# Mutating a minibinder against a protein-tyrosine-phosphatase

Our target is a protein-tyrosine-phosphatase, represented by this sequence: MALTIAELDCAGGRLALSPLPGRGGAFEADLRVLILWSPDLVISMTTGDEMAAKGAAPLGTEMEGRGTVWRHLPIPDFGTPDGDTAARFPAVAAEALATLRAGGRVLIHCMGGCGRSGMAALRLMVEAGEDPTAALTRLRAVRPCAVETEAQFAWAAQAASPPGGEVGPVAQIP

Our starting binder is: LEFLAGRVRSLTNVVIYIIRAYRNGDLDDEEFEYIYTYTVAMLADAIRRYIEEYARIRNGGHHHR

Structure prediction before any mutation:
Amino acid sequence: MALTIAELDCAGGRLALSPLPGRGGAFEADLRVLILWSPDLVISMTTGDEMAAKGAAPLGTEMEGRGTVWRHLPIPDFGTPDGDTAARFPAVAAEALATLRAGGRVLIHCMGGCGRSGMAALRLMVEAGEDPTAALTRLRAVRPCAVETEAQFAWAAQAASPPGGEVGPVAQIP
Amino acid sequence: LEFLAGRVRSLTNVVIYIIRAYRNGDLDDEEFEYIYTYTVAMLADAIRRYIEEYARIRNGGHHHR
């Protein structure tokens, strides 16, 4: 069963979401799909325990061994960034946006490729200047499950200089 | 400029990986032809952009004293 990568244009580059390589028990096959997608930057949002449980502990080493930048920003499932991840996120986001603006390819994953990675992808789109509601619609067009909670949407949307001050249908975006 | 050099290096590694995967039987002829052609096109574009940016910096920046 091959890893599914959902991708879209963002800031002049390609932004993508996927599940954790190895989630279905086939890490090497999933790693192949990831490598062939040719990311310049991979952001892992699974915890170390989640990655170890799925045989994905080598993911970062595999990326870096091939010249792909790897950044680990773990978040508990269904959560939003806090602690060290929240402190590190601005620098990693700036790196991701610079990559995208140079025409590069950025992939963000969590366990399912929906909540945590969707939240981070949405935040990058918002930081790139997209309206949060319009960005969510675009993201869900390629990954319908993207952004699983209201808190995740709110966290991503608050990065914006709000485009009109409207607090749109955050509570209504499942 | 350094970003484009990194991208060239990364795409070169992907091309090498594709060749090895094909030799190992992990890709059939159609998969290989498509992925190889596509990836080489991306690499060529990255190299062209690197060369263009290098020329722009050297020509535009060094003659303005």
């Amino acid at each position: 069963m091959a890893l599914t990568i959902a991708e879209l244009d963002c800031a002049g580059g390609r932004l993508a979401l996927s599940p954790l390589p190895g989630r279905g028990g086939a890490f090497e096959a999933d790693l192949r799909v990831l490598i062939l997608w040719s990311p310049d930057l991979v952001i892992s949002m699974t915890t170390g325990d989640e990655m170890a449980a799925k045989g994905a502990a080598p993911l970062g080493t595999e990326m870096e061994g091939r010249g792909t930048v790897w950044r680990h920003l773990p978040i508990p499932d269904f959560g939003t960034p806090d602690g060290d991840t929240a402190a590190r996120f601005p620098a990693v986001a700036a790196e991701a946006l610079a990559t995208l603006r140079a025409g590069g390819r950025v992939l963000i994953h969590c366990m399912g490729g929906c909540g945590r990675s969707g939240m981070a992808a949405l935040r990058l789109m918002v930081e790139a200047g997209e309206d949060p509601t319009a960005a969510l619609t675009r993201l869900r067009a390629v990954r319908p499950c993207a952004v699983e909670t209201e808190a995740q949407f709110a966290w991503a949307a608050q990065a914006a200089s709000p485009p009109g001050g409207e607090v749109g249908p955050v509570a209504q975006i499942p | 400029l350094e970003f484009l050099a990194g991208r060239v290096r990364s795409l070169t590694n992907v091309v090498i990986y594709i060749i090895r995967a094909y030799r190992n039987g992990d890709l059939d002829d159609e998969e290989f032809e498509y992925i190889y052609t596509y990836t080489v096109a991306m690499l060529a574009d990255a190299i062209r952009r690197y060369i263009e940016e290098y020329a722009r910096i050297r020509n535009g920046g060094h003659h303005h004293r």

All the structures and binding outcomes we discuss are computed predictions, with no measurement behind them.

## Round 1: p.Gly6Arg

We begin in the binder's first helix, where Gly6, which makes no consistent contact with the target, becomes arginine. Grafting p.Gly6Arg onto the starting design greatly improves its predicted grip, and we keep the mutation.

Arg6 now rests against target Val69. Its long side chain probably reaches surface that glycine cannot, and replacing a flexible glycine may also steady the helix.

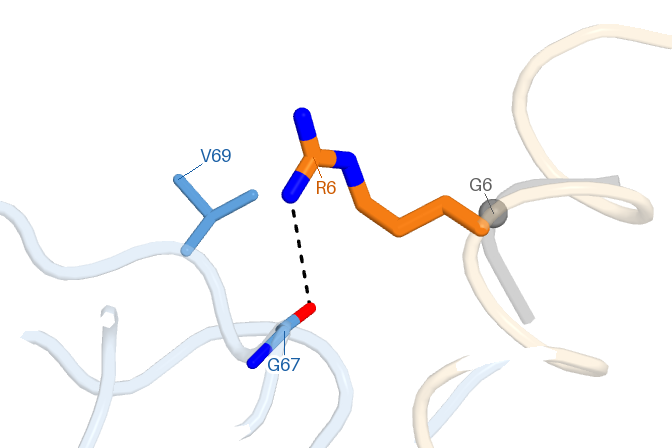
Here is p.Gly6Arg beside target Gly67 and Val69, with the old side chain gray, the new one orange and the target residues blue. These views use one predicted model apiece and draw its polar contacts as dashes; only those that persist from model to model count as bonds in the text.

## Round 2: p.Phe3Gln

One turn earlier, binder Phe3 lies against target Asp40, Thr99, Ala102 and Gly104. We make it glutamine. The binder with p.Phe3Gln is predicted to underperform the best design so far by a wide margin, so Phe3 stays.

This variant cannot be placed reliably on the target. A flexible, polar amide is presumably a poor substitute for the broad hydrophobic face of the ring.

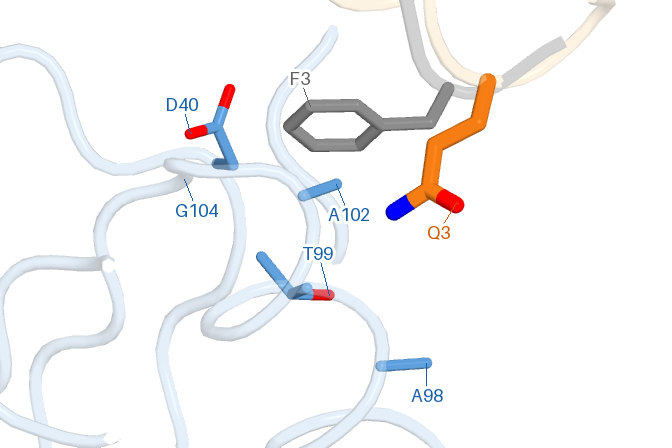
We see p.Phe3Gln among target Asp40, Ala98, Thr99, Ala102 and Gly104.

## Round 3: p.Asp26Gln

In the binder's loop, Asp26 leans on target Arg32 and forms a salt bridge with it. If the binder is given p.Asp26Gln, it is expected to bind about as well as before. We stay with aspartate.

Glutamine loses the salt bridge but still touches Arg32. The charge pairing seems to add little, as often happens where water competes for both partners.

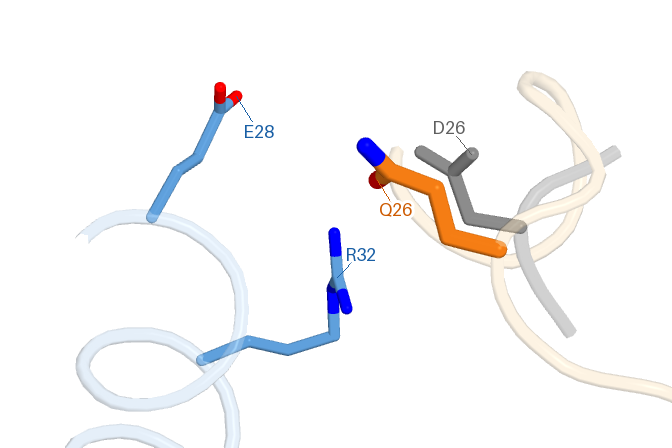
This view shows p.Asp26Gln with target Glu28 and Arg32.

## Round 4: p.Leu11Ile

Back in the first helix, binder Leu11 only grazes target Ser38. Grafting p.Leu11Ile onto the best design so far loosens its modelled grip, so we retain leucine.

Ile11 grazes the same serine. Elsewhere, binder Arg7 gains a hydrogen bond to the backbone of target Gly103 and contact with Gly104, while binder Val14 settles against target Ser38. These gains do not explain the decline. Perhaps isoleucine, branched close to the backbone, suits the helix less well.

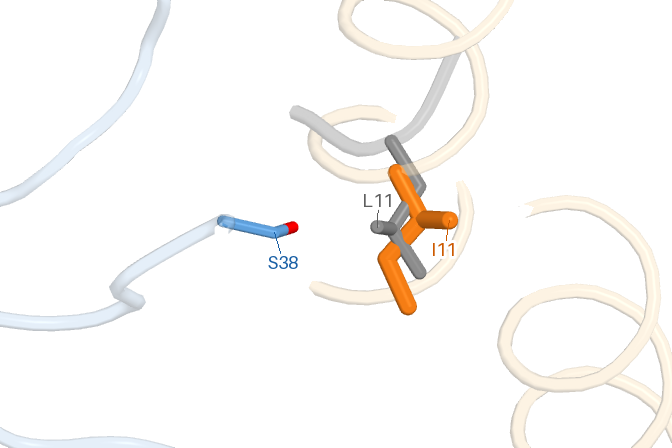
Here p.Leu11Ile appears next to target Ser38.

## Round 5: p.Arg7Val/p.Met42Thr

Now we change both binder helices. Arg7, in the first, lies against target Asp40 in a salt bridge; Met42, in the second, brushes target Ser38 and Arg105. The binder with p.Arg7Val/p.Met42Thr falls far behind the best design so far in predicted binding, and we drop the pair.

No dependable bound arrangement emerges. Losing the salt bridge is a plausible cause, but both new residues are also poorer helix formers, and we cannot separate their effects.

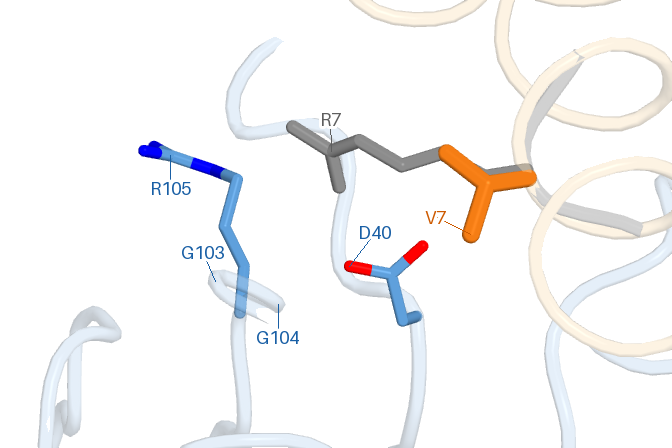
With the variant laid onto the earlier design's pose, p.Arg7Val is shown near target Asp40, Gly103, Gly104 and Arg105.

## Round 6: p.Phe3Tyr/p.Val14Leu

Both of these mutations sit in the binder's first helix. Phe3 covers target Asp40, Thr99, Ala102 and Gly104, while Val14 just reaches target Ile35 and Ser38. Given p.Phe3Tyr/p.Val14Leu, the binder is expected to bind far worse, so we take neither.

Its position on the target becomes uncertain. Tyrosine's hydroxyl may be hard to accommodate, or the larger leucine may crowd the interface; either or both could be responsible.

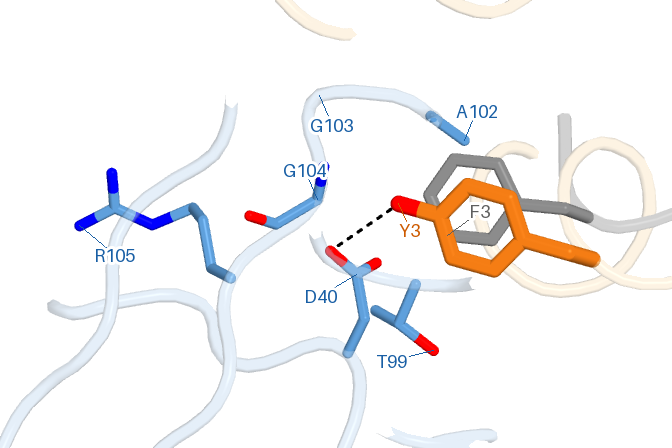
We see p.Phe3Tyr with target Asp40, Thr99, Ala102, Gly103, Gly104 and Arg105.

## Round 7: p.Ser10Met

Binder Ser10, midway along the first helix, makes only glancing contact with target Pro39, Arg66, Gly67 and Thr68. Grafting p.Ser10Met onto the best design so far tightens its predicted grip a great deal. We carry Met10 forward alongside Arg6.

Methionine nestles against target Ser38, Asp40 and Gly67. Its long, flexible, nonpolar side chain probably fills space between two target loops that serine leaves open.

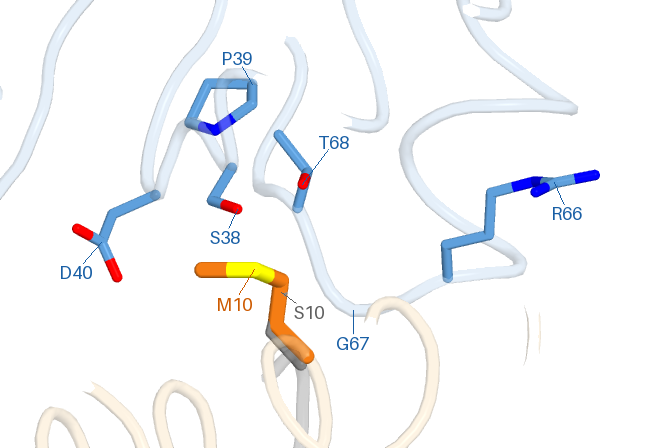
Here p.Ser10Met is surrounded by target Ser38, Pro39, Asp40, Arg66, Gly67 and Thr68.

## Round 8: p.Ile35Thr

The binder's own Ile35, in the second helix, rests on target Leu36, and we try threonine there. The binder with p.Ile35Thr roughly matches the best design so far in predicted binding, and we do not adopt it.

Thr35 still meets Leu36. Apparently this contact tolerates a smaller, more polar side chain.

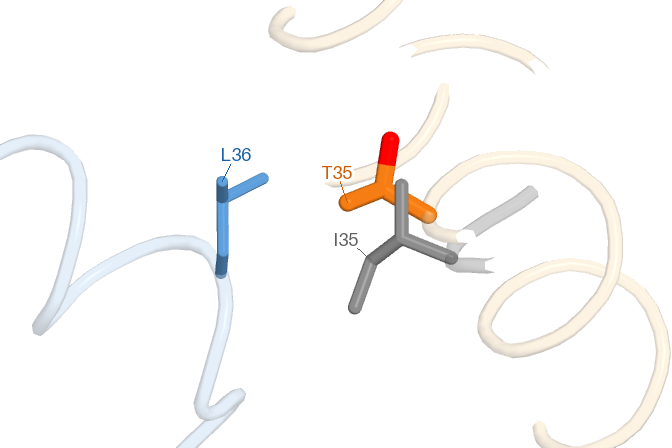
This view shows the binder's p.Ile35Thr beside target Leu36.

## Round 9: p.Arg6Glu

Next we reverse the charge of binder Arg6, the first-helix residue lying against target Val69. If the binder is given p.Arg6Glu, it is predicted to bind much worse. Arginine stays.

We get no trustworthy picture of this complex. Glutamate favors helices more than glycine does, yet both fare poorly, so helix stability alone seems an unlikely explanation. Arginine's reach, its positive charge or both probably matter.

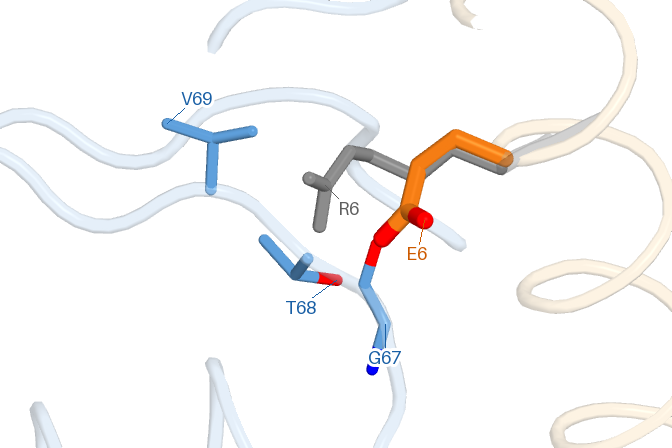
Here p.Arg6Glu appears near target Gly67, Thr68 and Val69, with the variant superimposed on the earlier design's pose.

## Round 10: p.Ile35His/p.Tyr38Lys

In the binder's second helix, Ile35 contacts target Leu36, and Tyr38 skims target Arg105. Grafting p.Ile35His/p.Tyr38Lys onto the best design so far improves its computed grip, and both mutations go forward.

His35 keeps the contact with Leu36, while Lys38 puts a positive charge near the positive Arg105. We would normally expect repulsion there, so the contacts do not account for the gain, and we cannot credit either mutation alone.

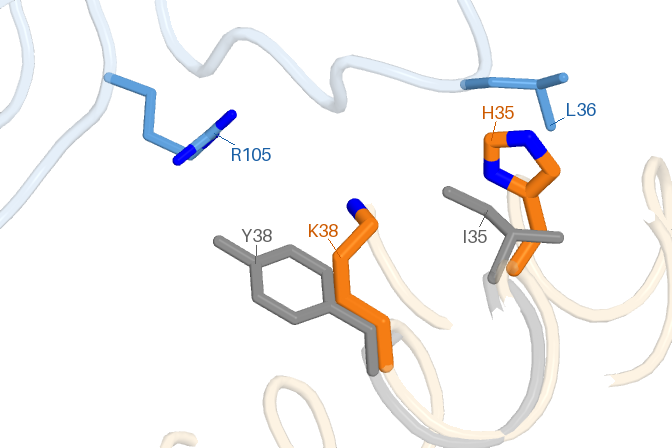
We see p.Ile35His/p.Tyr38Lys with target Leu36 and Arg105.

## Round 11: p.Met10Gln

Binder Met10 sits against target Ser38, Asp40 and Gly67, and we swap it for glutamine, similar in length but polar. The binder with p.Met10Gln is predicted to underperform the best design so far, so we keep methionine.

Gln10 still touches Ser38 and Gly67 and adds a hydrogen bond to the backbone of target Pro39, but loses the packing against Asp40. That bond probably fails to repay the lost contact and the cost of stripping water from an amide.

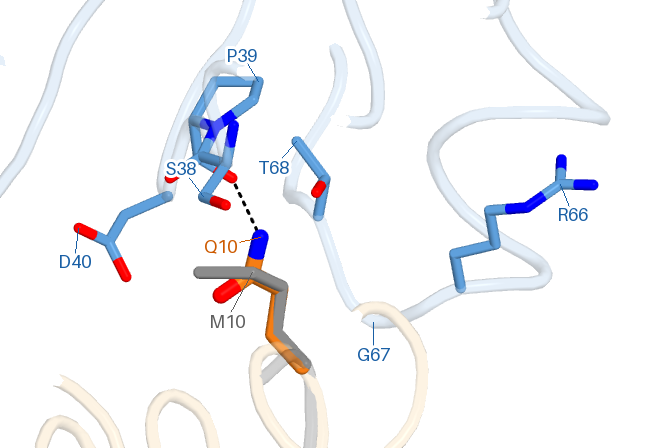
This view places p.Met10Gln among target Ser38, Pro39, Asp40, Arg66, Gly67 and Thr68.

## Round 12: p.Phe3His/p.Arg6Ser

Near the start of the binder, Phe3 now contacts target Asp40, Ala102 and Gly104, and Arg6 contacts target Val69. Given p.Phe3His/p.Arg6Ser, the binder is expected to bind worse, and we set the pair aside.

His3 hardly reaches Ala102, and Ser6 has no lasting partner, although binder Val14 gains contact with target Ser38. The smaller side chains probably weaken the packing at this end of the helix, in shares we cannot determine.

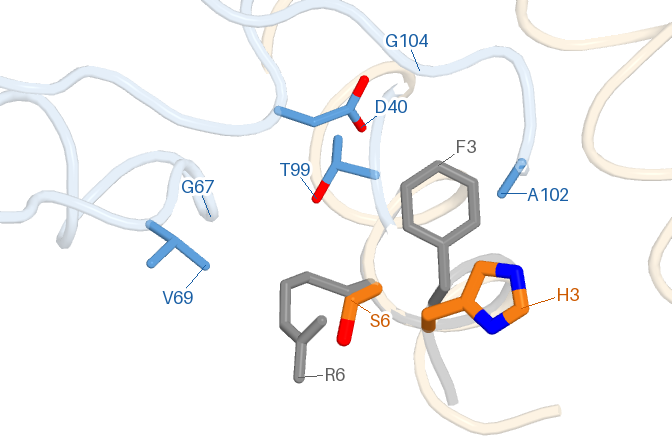
Here is p.Phe3His/p.Arg6Ser with target Asp40, Gly67, Val69, Thr99, Ala102 and Gly104.

## Round 13: p.Ile18Val

Further along the first helix, binder Ile18 presses on target Leu36. Grafting p.Ile18Val onto the best design so far leaves its predicted grip essentially unchanged, and isoleucine remains.

Valine, one carbon smaller, only brushes Leu36. Close packing here seems dispensable, perhaps because binder Tyr17 and His35 also cover that leucine.

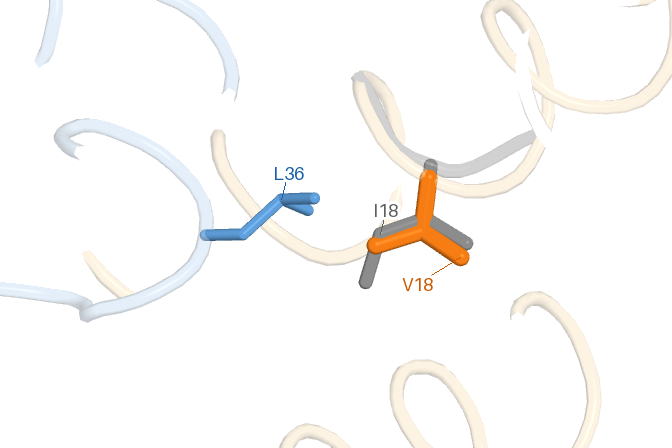
We see p.Ile18Val next to target Leu36.

## Round 14: p.Arg49Leu

Binder Arg49, in the second helix, donates a hydrogen bond to the backbone of target Ala102. We make it leucine. The binder with p.Arg49Leu is about level with the best design so far in modelled binding, so we leave Arg49 in place.

Leu49 finds no regular contact with the target. The hydrogen bond presumably offers little over the bonds both groups can make with water.

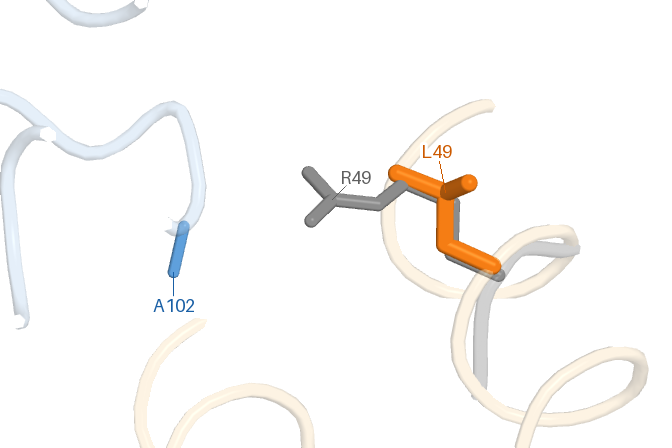
This view shows p.Arg49Leu and target Ala102.

## Round 15: p.Tyr17Phe

Binder Tyr17, in the first helix, lies across Arg32, Ile35 and Leu36 of a target helix. If the binder is given p.Tyr17Phe, which removes the hydroxyl, it is expected to bind much as before. We keep tyrosine.

Phe17 touches the same residues, suggesting that the ring does the work. Binder Asp26 also loses its salt bridge to target Arg32, again with little apparent cost.

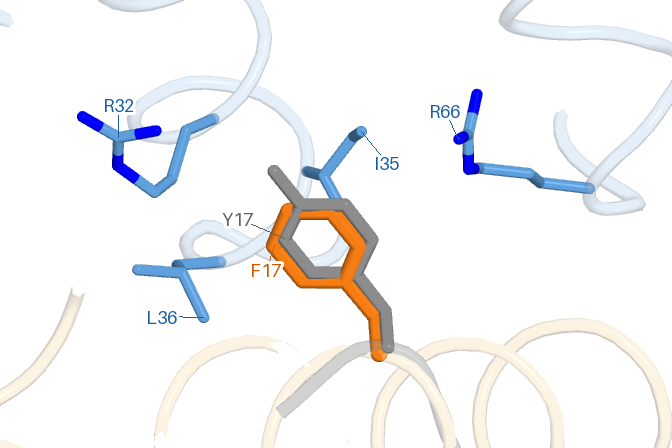
Here p.Tyr17Phe appears with target Arg32, Ile35, Leu36 and Arg66.

## Round 16: p.Arg6Asp/p.Tyr17Trp

We now pair mutations at binder Arg6, which touches target Val69, and binder Tyr17, which touches target Arg32, Ile35 and Leu36. Grafting p.Arg6Asp/p.Tyr17Trp onto the best design so far sharply loosens its predicted grip, and we keep neither.

Trp17 retains tyrosine's partners, whereas Asp6 loses Val69 and merely grazes target Gly67. The earlier glutamate result makes aspartate the likelier cause, but tryptophan is never tested alone, and its bulk could contribute.

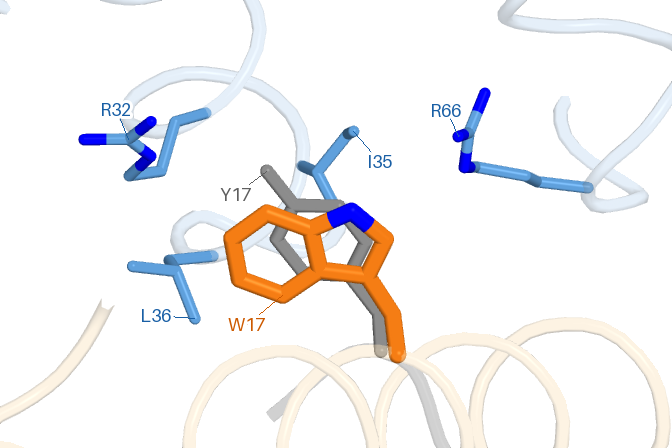
We see p.Tyr17Trp beside target Arg32, Ile35, Leu36 and Arg66.

## What this target wants from a binder

The overall best design comes from round 10 and carries p.Gly6Arg/p.Ser10Met/p.Ile35His/p.Tyr38Lys. Its interface is modelled with confidence, and it is predicted to bind far better than the starting design.

Its sequence is: LEFLARRVRMLTNVVIYIIRAYRNGDLDDEEFEYHYTKTVAMLADAIRRYIEEYARIRNGGHHHR

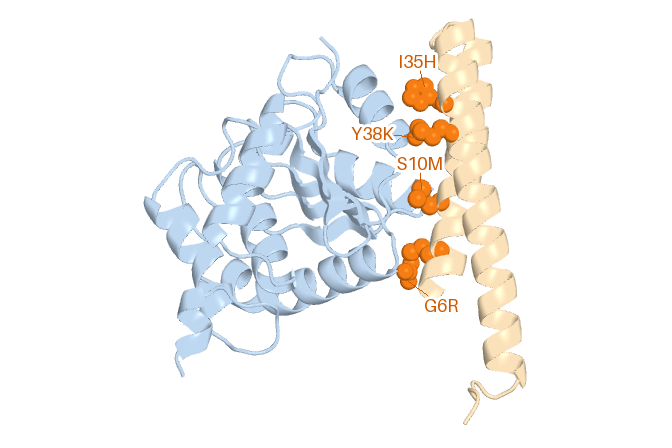
The whole final complex shows the target in pale blue and the binder in pale orange, with side chains that differ from the start as orange spheres.

So what do the predictions favor? Above all, they favor a first helix that fits closely against the target. At binder position 3, that means phenylalanine over target Asp40, Ala102 and Gly104. At position 6, it means a long, positive arginine reaching target Val69, and at position 10, a nonpolar methionine against target Ser38, Asp40 and Gly67. Binder Arg7, paired with target Asp40, also looks worth preserving, though our evidence comes from a double mutation.

Further along the binder, either tyrosine or phenylalanine supplies a suitable ring at position 17, and His35 and Lys38 are favored as a pair. There is more freedom at positions 18, 26 and 49, where weakening or losing a contact hardly changes predicted binding.

The predictions argue against glycine or an acidic residue at binder position 6, glutamine at 3, serine or glutamine at 10, and isoleucine at 11. Tyrosine and histidine at position 3 are suspect too, although each is tried only alongside another mutation. Where we have to choose, they favor keeping the first helix's packing over trading it for a hydrogen bond.